The target was a bacterial type II toxin-antitoxin system toxin of the PemK/MazF family.

Target sequence (residues cited without a prefix): MNYDEWNEVKKAINNKDFVSNAKIGKVYWVNVGLNIGCEIYGKGDNFKRPVLVLNTFYISNNKAFLGVPLSSKTSKANKHKMIIIDKNKTEQALLLNQIRIFDNKRIISLSSIKITNDDFCKIVEKINKEVIPRTSVGTH

Starting antibody Fv (heavy chain H: and light chain L:, each numbered sequentially): VH: QVQLVQSGAEVKKPGASVKVSCKASGYTFTGSFINWVRQAPGQGLEWMGEIQPKDGITYYDEKFQGRVTMTRDTSISTAYMELSRLRSDDTAVYYCARSNPPIDYSFRYWGQGTTVTVSS VL: DIQMTQSPSFLSASVGDRVTITCRASQSVVLELAWYQQKPEKAPKRLIYKASTLDSGVPSRFSGSGSGTEFTLTISSLQPEDFATYYCQQTDYQYDTFGQGTKLEIK

Predicted starting complex, target first:
């Protein structure tokens, strides 16, 4: 648990002059960092995790993307995850309830994990069904 | 200086296969992507697919799925594009082009092109 | 899949003219759009990337703008060497797409 170390990495990330771009449908290694409680966190020296890009944005003067973090630990199931098989026949879990926006400054590099167009469509469908299912709010 | 040098022109009959090479120099081959683009006579540019030389991961345009195979040999910094079951409408100039994701997804550096003619 | 449509497909203009070529996407393209120039018998040459960034060695009379679904390449004062075919390209998605091209000829 190195929140102070993450804080130093976070300051360095925020001060980057160069910003990578993200392609929709590709998976990138991302500085996810350390967070609170059940919130997604990054692993290792760079506090990183693979993240699938669902959409891209230009927010004020910054570029951002909407991402779904991945985990290689598929045995910790919950109903809001989807399992895919990567090129090396290794299971990867998409943590659909950990969807969030990331600044592009958090992009490290492209991952070797491939998402097919068919899987991408299924991922979006499952998010709409299980993560953001409501189309209205109740009234009195 | 970045350079992409492609293999020479090919003449093929319908039903055959063609394999075009693209030798890279002036950069770390495994640090960038190779894209393949073709252009039929008098026509526009058509993206065929990409290969990531580090791990061999490919993405192909739907039009070429099942007929195209993109490979590489990292020991000689060379990418390959093979197109099978050739038809007369596969007659085109085939280009390789370098992109540098995630920094730059567009194609600054191009090979000289390889003319492939498919005729009976 | 995303389609890129250029307009006009053909443009006749004189040296010194200001010309604008439009590229329209069927879905939003926010981050990655490029413009290429191609002369006969030559590989394409990149002019603009990331919608508006001029490539090294490209004359300042070339500029790119736009966002979302509509992008433009502008040449402020045509030179004899600018008569060529121009292509836009999106690289925002898993699969890349070129526009069909705009042929710019001398009037």
């Amino acid at each position: 648990m190195n929140y102070d170390e993450w804080n130093e990495v976070k300051k360095a990330i925020n001060n980057k002059d160069f910003v990578s771009n993200a392609k929709i449908g590709k998976v990138y290694w991302v500085n996810v960092g350390l967070n609170i409680g059940c919130e997604i966190y990054g692993k290792g020296d760079n506090f990183k995790r693979p993240v699938l890009v669902l959409n891209t944005f230009y927010i004020s003067n910054n570029k951002a993307f909407l991402g779904v973090p991945l985990s290689s630990k598929t045995s910790k199931a919950n109903k809001h995850k989807m399992i895919i098989i990567d090129k090396n026949k290794t299971e990867q879990a998409l943590l659909l309830n950990q969807i969030r926006i990331f600044d592009n400054k958090r992009i490290i590099s492209l991952s070797s994990i491939k998402i097919t167009n068919d899987d991408f469509c299924k991922i979006v469908e499952k998010i709409n069904k299980e993560v953001i299912p409501r189309t209205s709010v109740g009234t009195h | 200086q970045v350079q992409l040098v492609q293999s020479g022109a090919e003449v093929k009959k319908p039903g055959a296969s063609v394999k075009v090479s693209c030798k890279a120099s002036g950069y770390t081959f495994t640090g960038s992507f190779i894209n393949w683009v073709r252009q039929a006579p008098g026509q526009g540019l058509e993206w065929m697919g990409e290969i990531q030389p580090k791990d061999g991961i490919t993405y192909y345009d739907e039009k070429f799925q099942g007929r195209v195979t993109m490979t590489r040999d990292t020991s000689i910094s060379t990418a390959y594009m093979e197109l099978s079951r050739l038809r007369s409408d596969d007659t085109a100039v085939y280009y390789c082009a370098r992109s540098n994701p995630p920094i730059d997804y567009s194609f600054r550096y191009w090979g000289q092109g390889t003319t492939v003619t498919v005729s009976s | 899949d995303i389609q890129m449509t250029q307009s006009p497909s053909f443009l006749s203009a004189s040296v010194g003219d200001r010309v604008t070529i439009t590229c329209r996407a069927s879905q939003s393209v926010v981050l990655e759009l490029a413009w290429y120039q191609q002369k006969p018998e030559k590989a394409p040459k990149r002019l603009i990337y990331k919608a508006s960034t001029l490539d090294s060695g490209v004359p300042s009379r070339f500029s790119g703008s736009g966002s979302g679904t509509e992008f433009t390449l502008t040449i402020s004062s045509l030179q004899p060497e600018d008569f060529a075919t121009y292509y836009c390209q999106q690289t925002d998605y898993q699969y890349d797409t070129f526009g069909q091209g705009t042929k710019l000829e001398i009037k």

Every structure and every effect on binding described here was predicted by computation, not measured.

Replacing H:tyrosine 59 with leucine gave a variant that scored below the starting design, which remained the reference. H:Tyr59 had rested against the target's Lys26 and Lys114, and the variant could not be placed reliably. A broad aromatic ring may support the hydrocarbon stems of lysines better than leucine does.

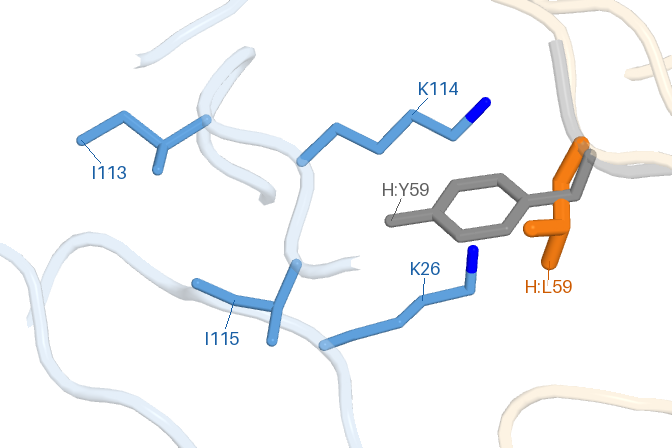
H:tyrosine 59 to leucine near Lys26 and Lys114, with the old side chain gray, the new one orange and target residues blue. Each close-up shows one of several predicted models, with close polar atoms joined by dashes; the text counts only contacts that most of the models share.

A variant combining H:isoleucine 103 to methionine and H:tyrosine 105 to lysine scored far below the reference. H:Ile103 had touched Phe18, while H:Tyr105 had lain against Asn21, Lys23 and Tyr28, hydrogen bonding to Tyr28 and the Asn21 backbone. No dependable pose emerged. A lysine beside Lys23 could be repelled, but either replacement may have been responsible.

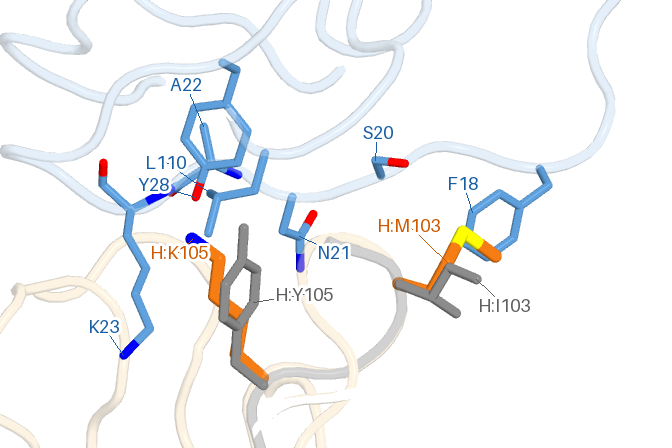
H:isoleucine 103 to methionine and H:tyrosine 105 to lysine, overlaid on the reference pose near Phe18, Asn21, Lys23 and Tyr28.

With H:glutamine 52 to glutamate and H:isoleucine 57 to glutamate, the antibody greatly underperformed the reference in silico. H:Gln52 had only grazed Lys26 and Ser111, whereas H:Ile57 had packed against Lys87 and Ser112. The variant's placement was uncertain, so lost nonpolar packing was only a possible cause.

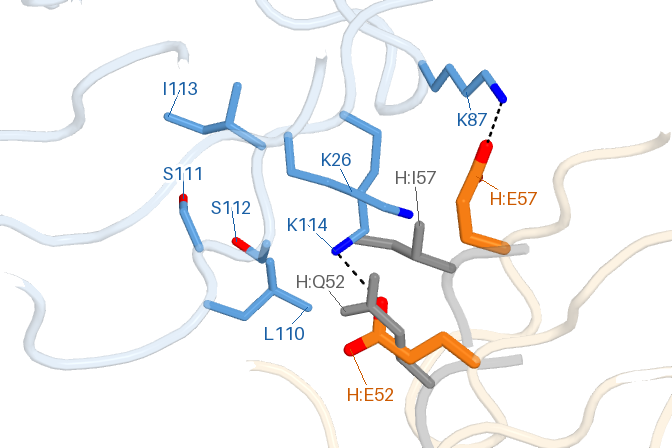
H:glutamine 52 to glutamate and H:isoleucine 57 to glutamate near Lys26, Lys87, Ser111 and Ser112.

H:aspartate 55 to glutamate, paired with H:isoleucine 103 to tryptophan, scored far below the reference. The H:Asp55 backbone had hydrogen bonded to Lys87, and H:Ile103 had leaned on Phe18. Tryptophan may have been too bulky there, although no trustworthy pose was available to separate the two effects.

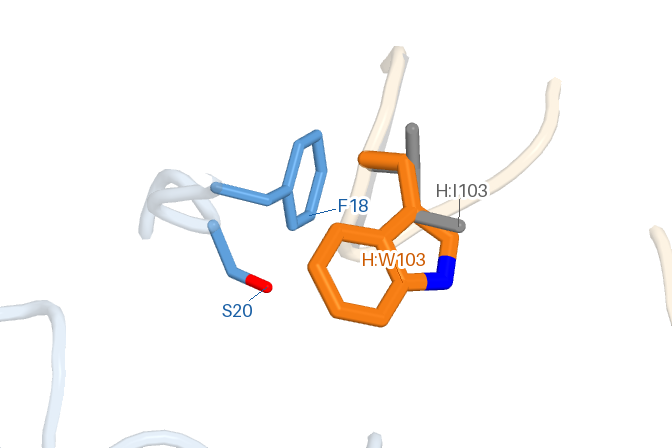
H:isoleucine 103 to tryptophan, overlaid on the reference pose beside Phe18 and Ser20.

The variant carrying L:aspartate 92 to asparagine and L:glutamine 94 to valine greatly outperformed the reference in silico and took its place. Both positions kept their main-chain hydrogen bonds with Ile24. L:Asn92 added a hydrogen bond to Thr56, and L:Val94 still lay against Lys26 while giving up glutamine's bonds to the Gly25 and Ile115 backbones.

Elsewhere, L:Glu32 gained a salt bridge with Lys63, the H:Ile103 backbone bonded to Asn21, and L:Tyr95 met Asn117, while some heavy-chain contacts lapsed, including H:Tyr59 with Lys26. A neutral amide and a strand-favoring valine plausibly suited the backbone pairing, but neither could be credited alone.

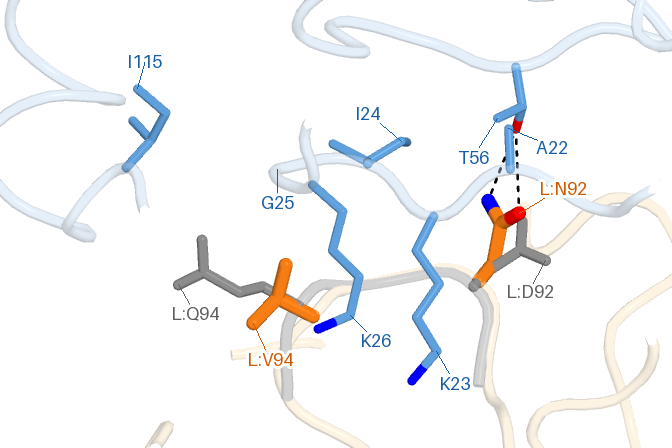
L:aspartate 92 to asparagine and L:glutamine 94 to valine near Ile24, Lys26 and Thr56.

Together, H:proline 102 to asparagine and L:tyrosine 93 to tryptophan scored below the new reference. H:Pro102 had contacted Ser20 and paired with the Asn21 backbone, but asparagine merely brushed Phe18. L:Trp93 kept the Ile24 contact and reached Phe120, yet lost a backbone hydrogen bond to Lys23. L:Glu32 also left Asn21, so lost polar contacts may have outweighed the added packing.

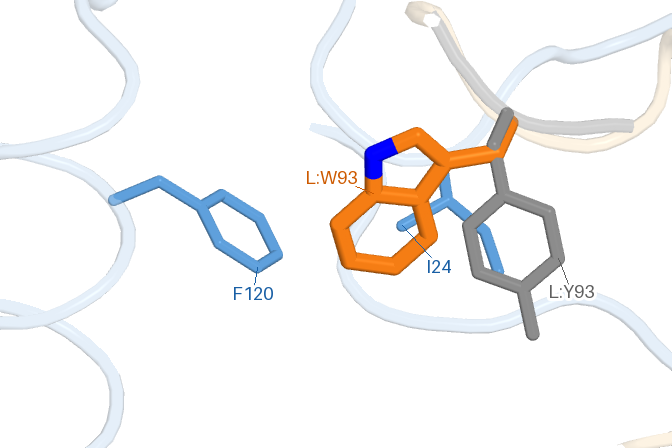
L:tyrosine 93 to tryptophan beside Ile24 and Phe120.

Combining H:isoleucine 57 to valine with L:aspartate 96 to tyrosine gave a variant that scored far below the reference. H:Ile57 had touched Lys87, Ser112 and Lys114, and L:Asp96 had formed a salt bridge with Lys23. The new complex could not be modelled with confidence. Removing the charge seemed the likelier cause, though shortening the isoleucine could have contributed.

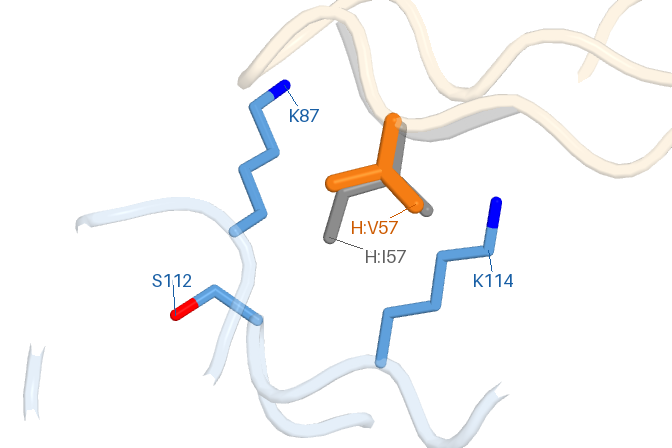
H:isoleucine 57 to valine, overlaid on the reference pose near Lys87, Ser112 and Lys114.

L:tyrosine 93 to aspartate plus L:valine 94 to tyrosine underperformed the reference in silico by a wide margin. L:Asp93 retained the backbone bond to Lys23 but not the packing against Ile24. L:Tyr94 lost both the Ile24 backbone pairing and the Lys26 contact, only skimming Lys23, and the antibody shifted on the target. The pair apparently disrupted this loop's fit around Ile24.

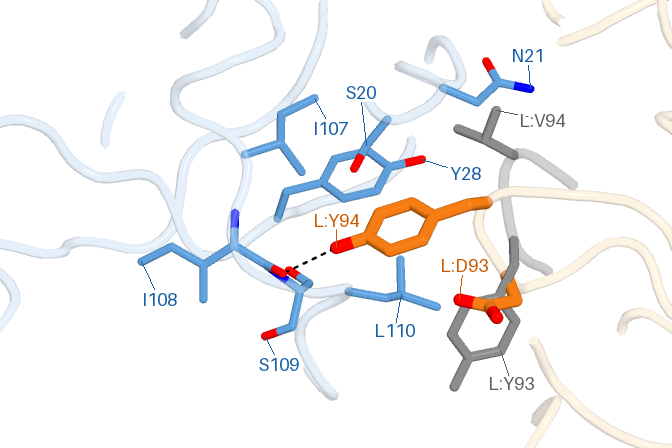
L:tyrosine 93 to aspartate and L:valine 94 to tyrosine, with the reference overlaid on the new pose and Asn21, Tyr28 and Leu110 drawn.

H:proline 102 to serine scored above the reference and was carried forward. Serine gave up proline's Ser20 contact and backbone bond with Asn21, touching Phe18, Val19 and Asn21 only lightly. However, neighboring H:Pro101 took over the backbone pairing, H:Tyr59 regained Lys26, and H:Ile57 traded Lys87 and Lys114 for Leu110. A small, flexible residue may have let the loop resettle in a way not seen in the variant containing H:Asn102.

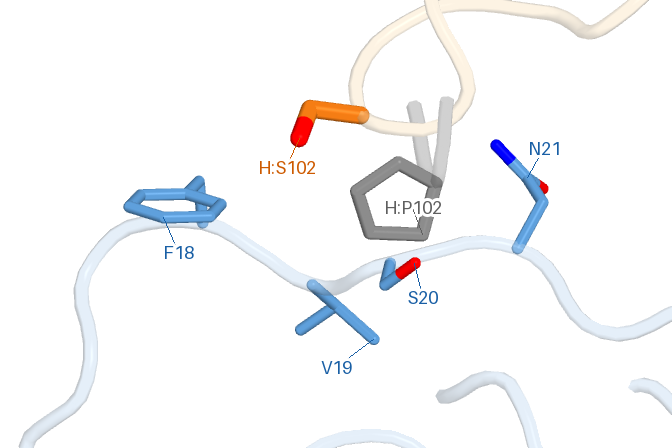
H:proline 102 to serine near Phe18, Ser20 and Asn21, with the reference overlaid on the new pose.

On its own, L:aspartate 96 to glutamine scored far below the updated reference. A neutral amide could not reproduce the salt bridge with Lys23, and no reliable pose was found. Like the earlier variant with tyrosine here, this suggested a need for negative charge.

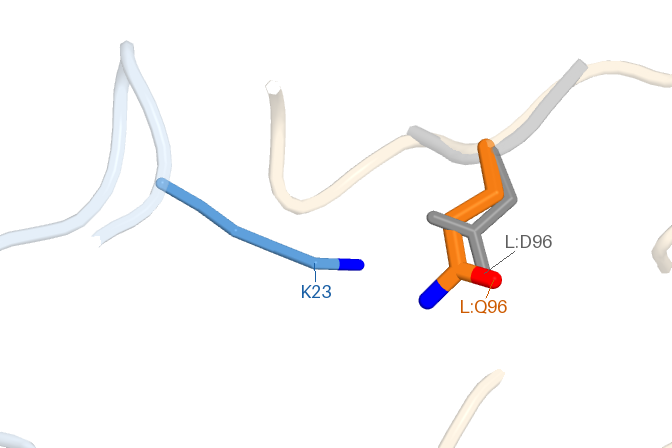
L:aspartate 96 to glutamine, overlaid on the reference pose beside Lys23.

A variant with H:glutamine 52 to glutamate and H:tyrosine 105 to methionine outperformed the reference in silico and succeeded it. H:Glu52 packed against Leu110, which glutamine had scarcely reached. H:Met105 stayed against Asn21 and Lys23 without tyrosine's hydrogen bonds, suggesting that those bonds were dispensable. The gain could not be assigned to either replacement. Tolerance of H:Glu52 here also cast suspicion on H:Glu57 in the earlier pairing, although the backgrounds differed.

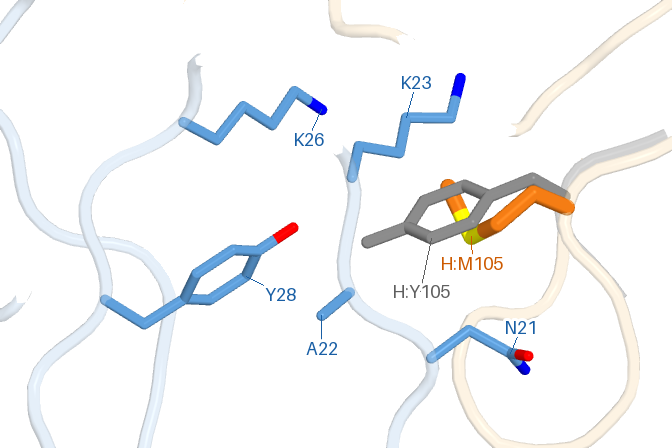
H:tyrosine 105 to methionine near Asn21, Lys23 and Tyr28.

Changing H:tyrosine 59 to arginine left the antibody scoring far below this reference. Arginine kept the Lys114 contact and hydrogen bonded to the Ile115 backbone, but no longer lay against Lys26. Positive charge near these lysines was probably unfavorable, and the leucine result hinted that the ring itself mattered too.

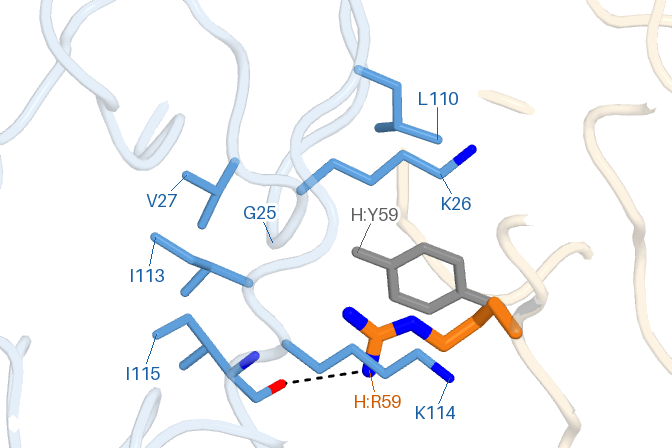
H:tyrosine 59 to arginine near Lys26, Lys114 and Ile115.

L:leucine 31 to glutamine scored about level with the reference and was not kept. Both side chains rested against the target's Tyr58, so this contact appeared to accept either a nonpolar or a neutral polar residue.

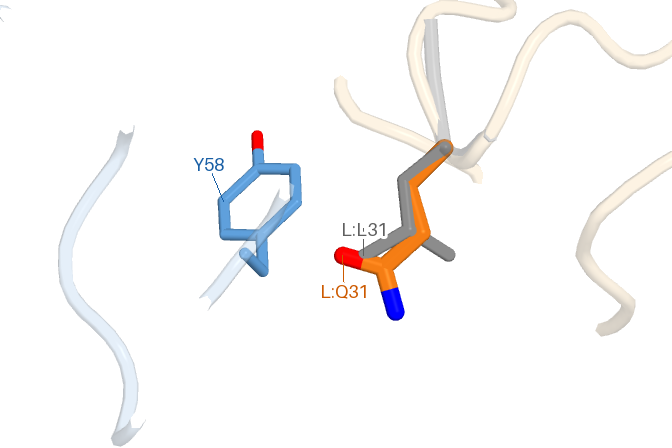
L:leucine 31 to glutamine beside Tyr58.

The pairing of H:threonine 58 to glutamate with L:glutamate 32 to valine greatly underperformed the reference in silico. H:Glu58 kept its backbone bond to Lys114 and exchanged threonine's side-chain hydrogen bond for a salt bridge. L:Val32 lost glutamate's hydrogen bond to Tyr58 and found no lasting partner, while L:Val30 also came away from that ring. Losses around Tyr58 may have dominated, but the replacements were not tested separately.

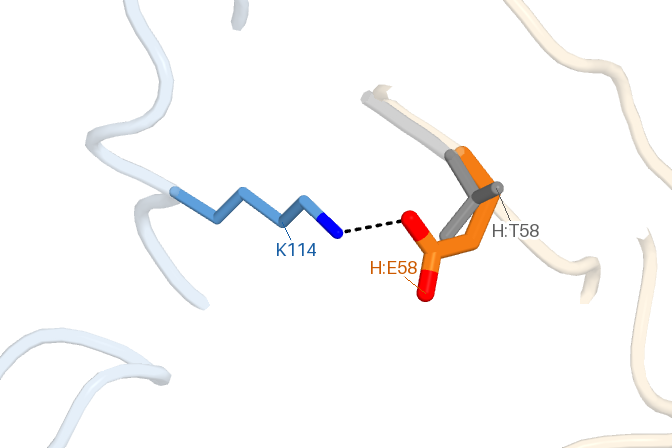
H:threonine 58 to glutamate beside Lys114.

With L:glutamate 32 to leucine and L:aspartate 96 to tryptophan, the variant scored far below the reference. The carboxylates that had bonded to Tyr58 and Lys23 were both gone, and no convincing pose remained. Losing L:Asp96 alone had already been very costly, so the leucine's share was unknown.

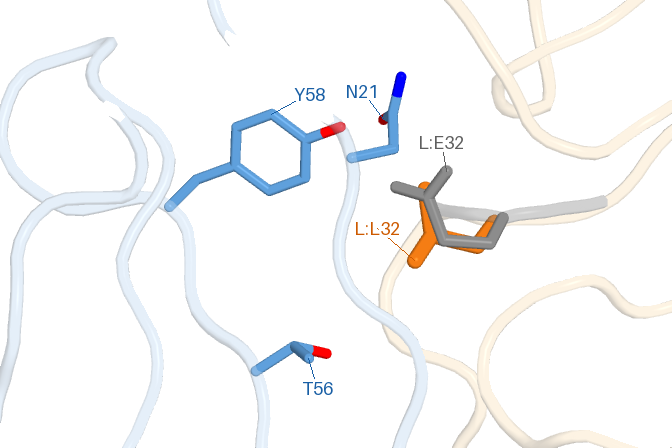
L:glutamate 32 to leucine, overlaid on the reference pose near Asn21, Thr56 and Tyr58.

H:asparagine 100 to glutamine roughly matched the reference in silico and was not adopted. Asparagine had only brushed Asn21, and glutamine made no consistent contact, as might be expected of a peripheral position. H:Glu52 lost its packing against Leu110 at no evident cost.

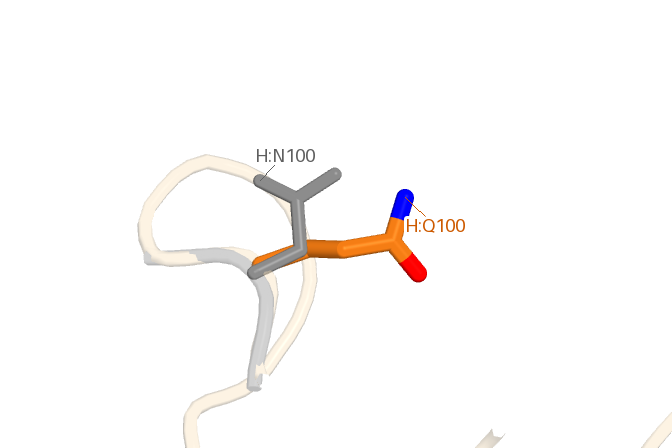
H:asparagine 100 to glutamine, with no target residue close enough to be drawn.

The best design overall scored far above the start and had a confidently predicted interface. It carried H:glutamine 52 to glutamate, H:proline 102 to serine, H:tyrosine 105 to methionine, L:aspartate 92 to asparagine and L:glutamine 94 to valine.

Final sequence: VH: QVQLVQSGAEVKKPGASVKVSCKASGYTFTGSFINWVRQAPGQGLEWMGEIEPKDGITYYDEKFQGRVTMTRDTSISTAYMELSRLRSDDTAVYYCARSNPSIDMSFRYWGQGTTVTVSS VL: DIQMTQSPSFLSASVGDRVTITCRASQSVVLELAWYQQKPEKAPKRLIYKASTLDSGVPSRFSGSGSGTEFTLTISSLQPEDFATYYCQQTNYVYDTFGQGTKLEIK

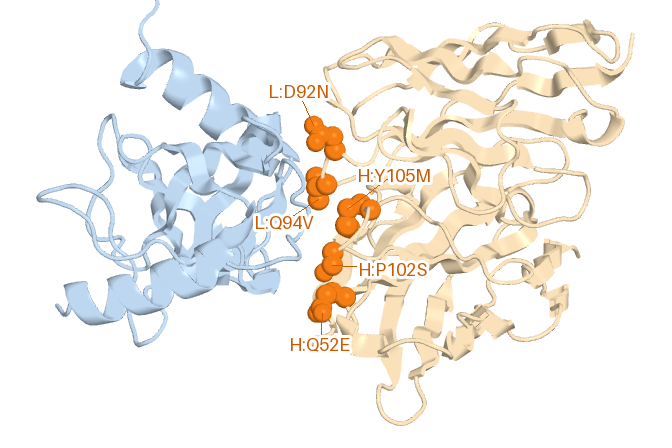
The whole final complex, with the target pale blue, the antibody pale orange and side chains that differ from the start as orange spheres.

Taken together, the predictions favored a binder that met this target's lysines with acidic and aromatic side chains while pairing with its exposed backbone. The clearest preferences were aspartate at L:96, opposite Lys23, and tyrosine at H:59, against Lys26 and Lys114. H:Glu50 formed a salt bridge with Lys26 and H:Phe33 covered Leu110, though neither was varied. Around Ile24, the favored combination was a neutral amide at L:92, tyrosine at L:93 and a compact valine at L:94. Near Asn21, a small serine was preferred at H:102, with H:Pro101 supplying the backbone bond.

Paired replacements gave more tentative support to isoleucine at H:57 and H:103, uncharged packing at H:105, and a glutamate at L:32 able to hydrogen bond to Tyr58. Glutamate was accepted at H:52, and glutamine at L:31 and H:100. The predictions disfavored removing the charge at L:96 or putting leucine or arginine at H:59, and, less certainly, placing lysine at H:105 or bulky aromatics at L:94 and H:103.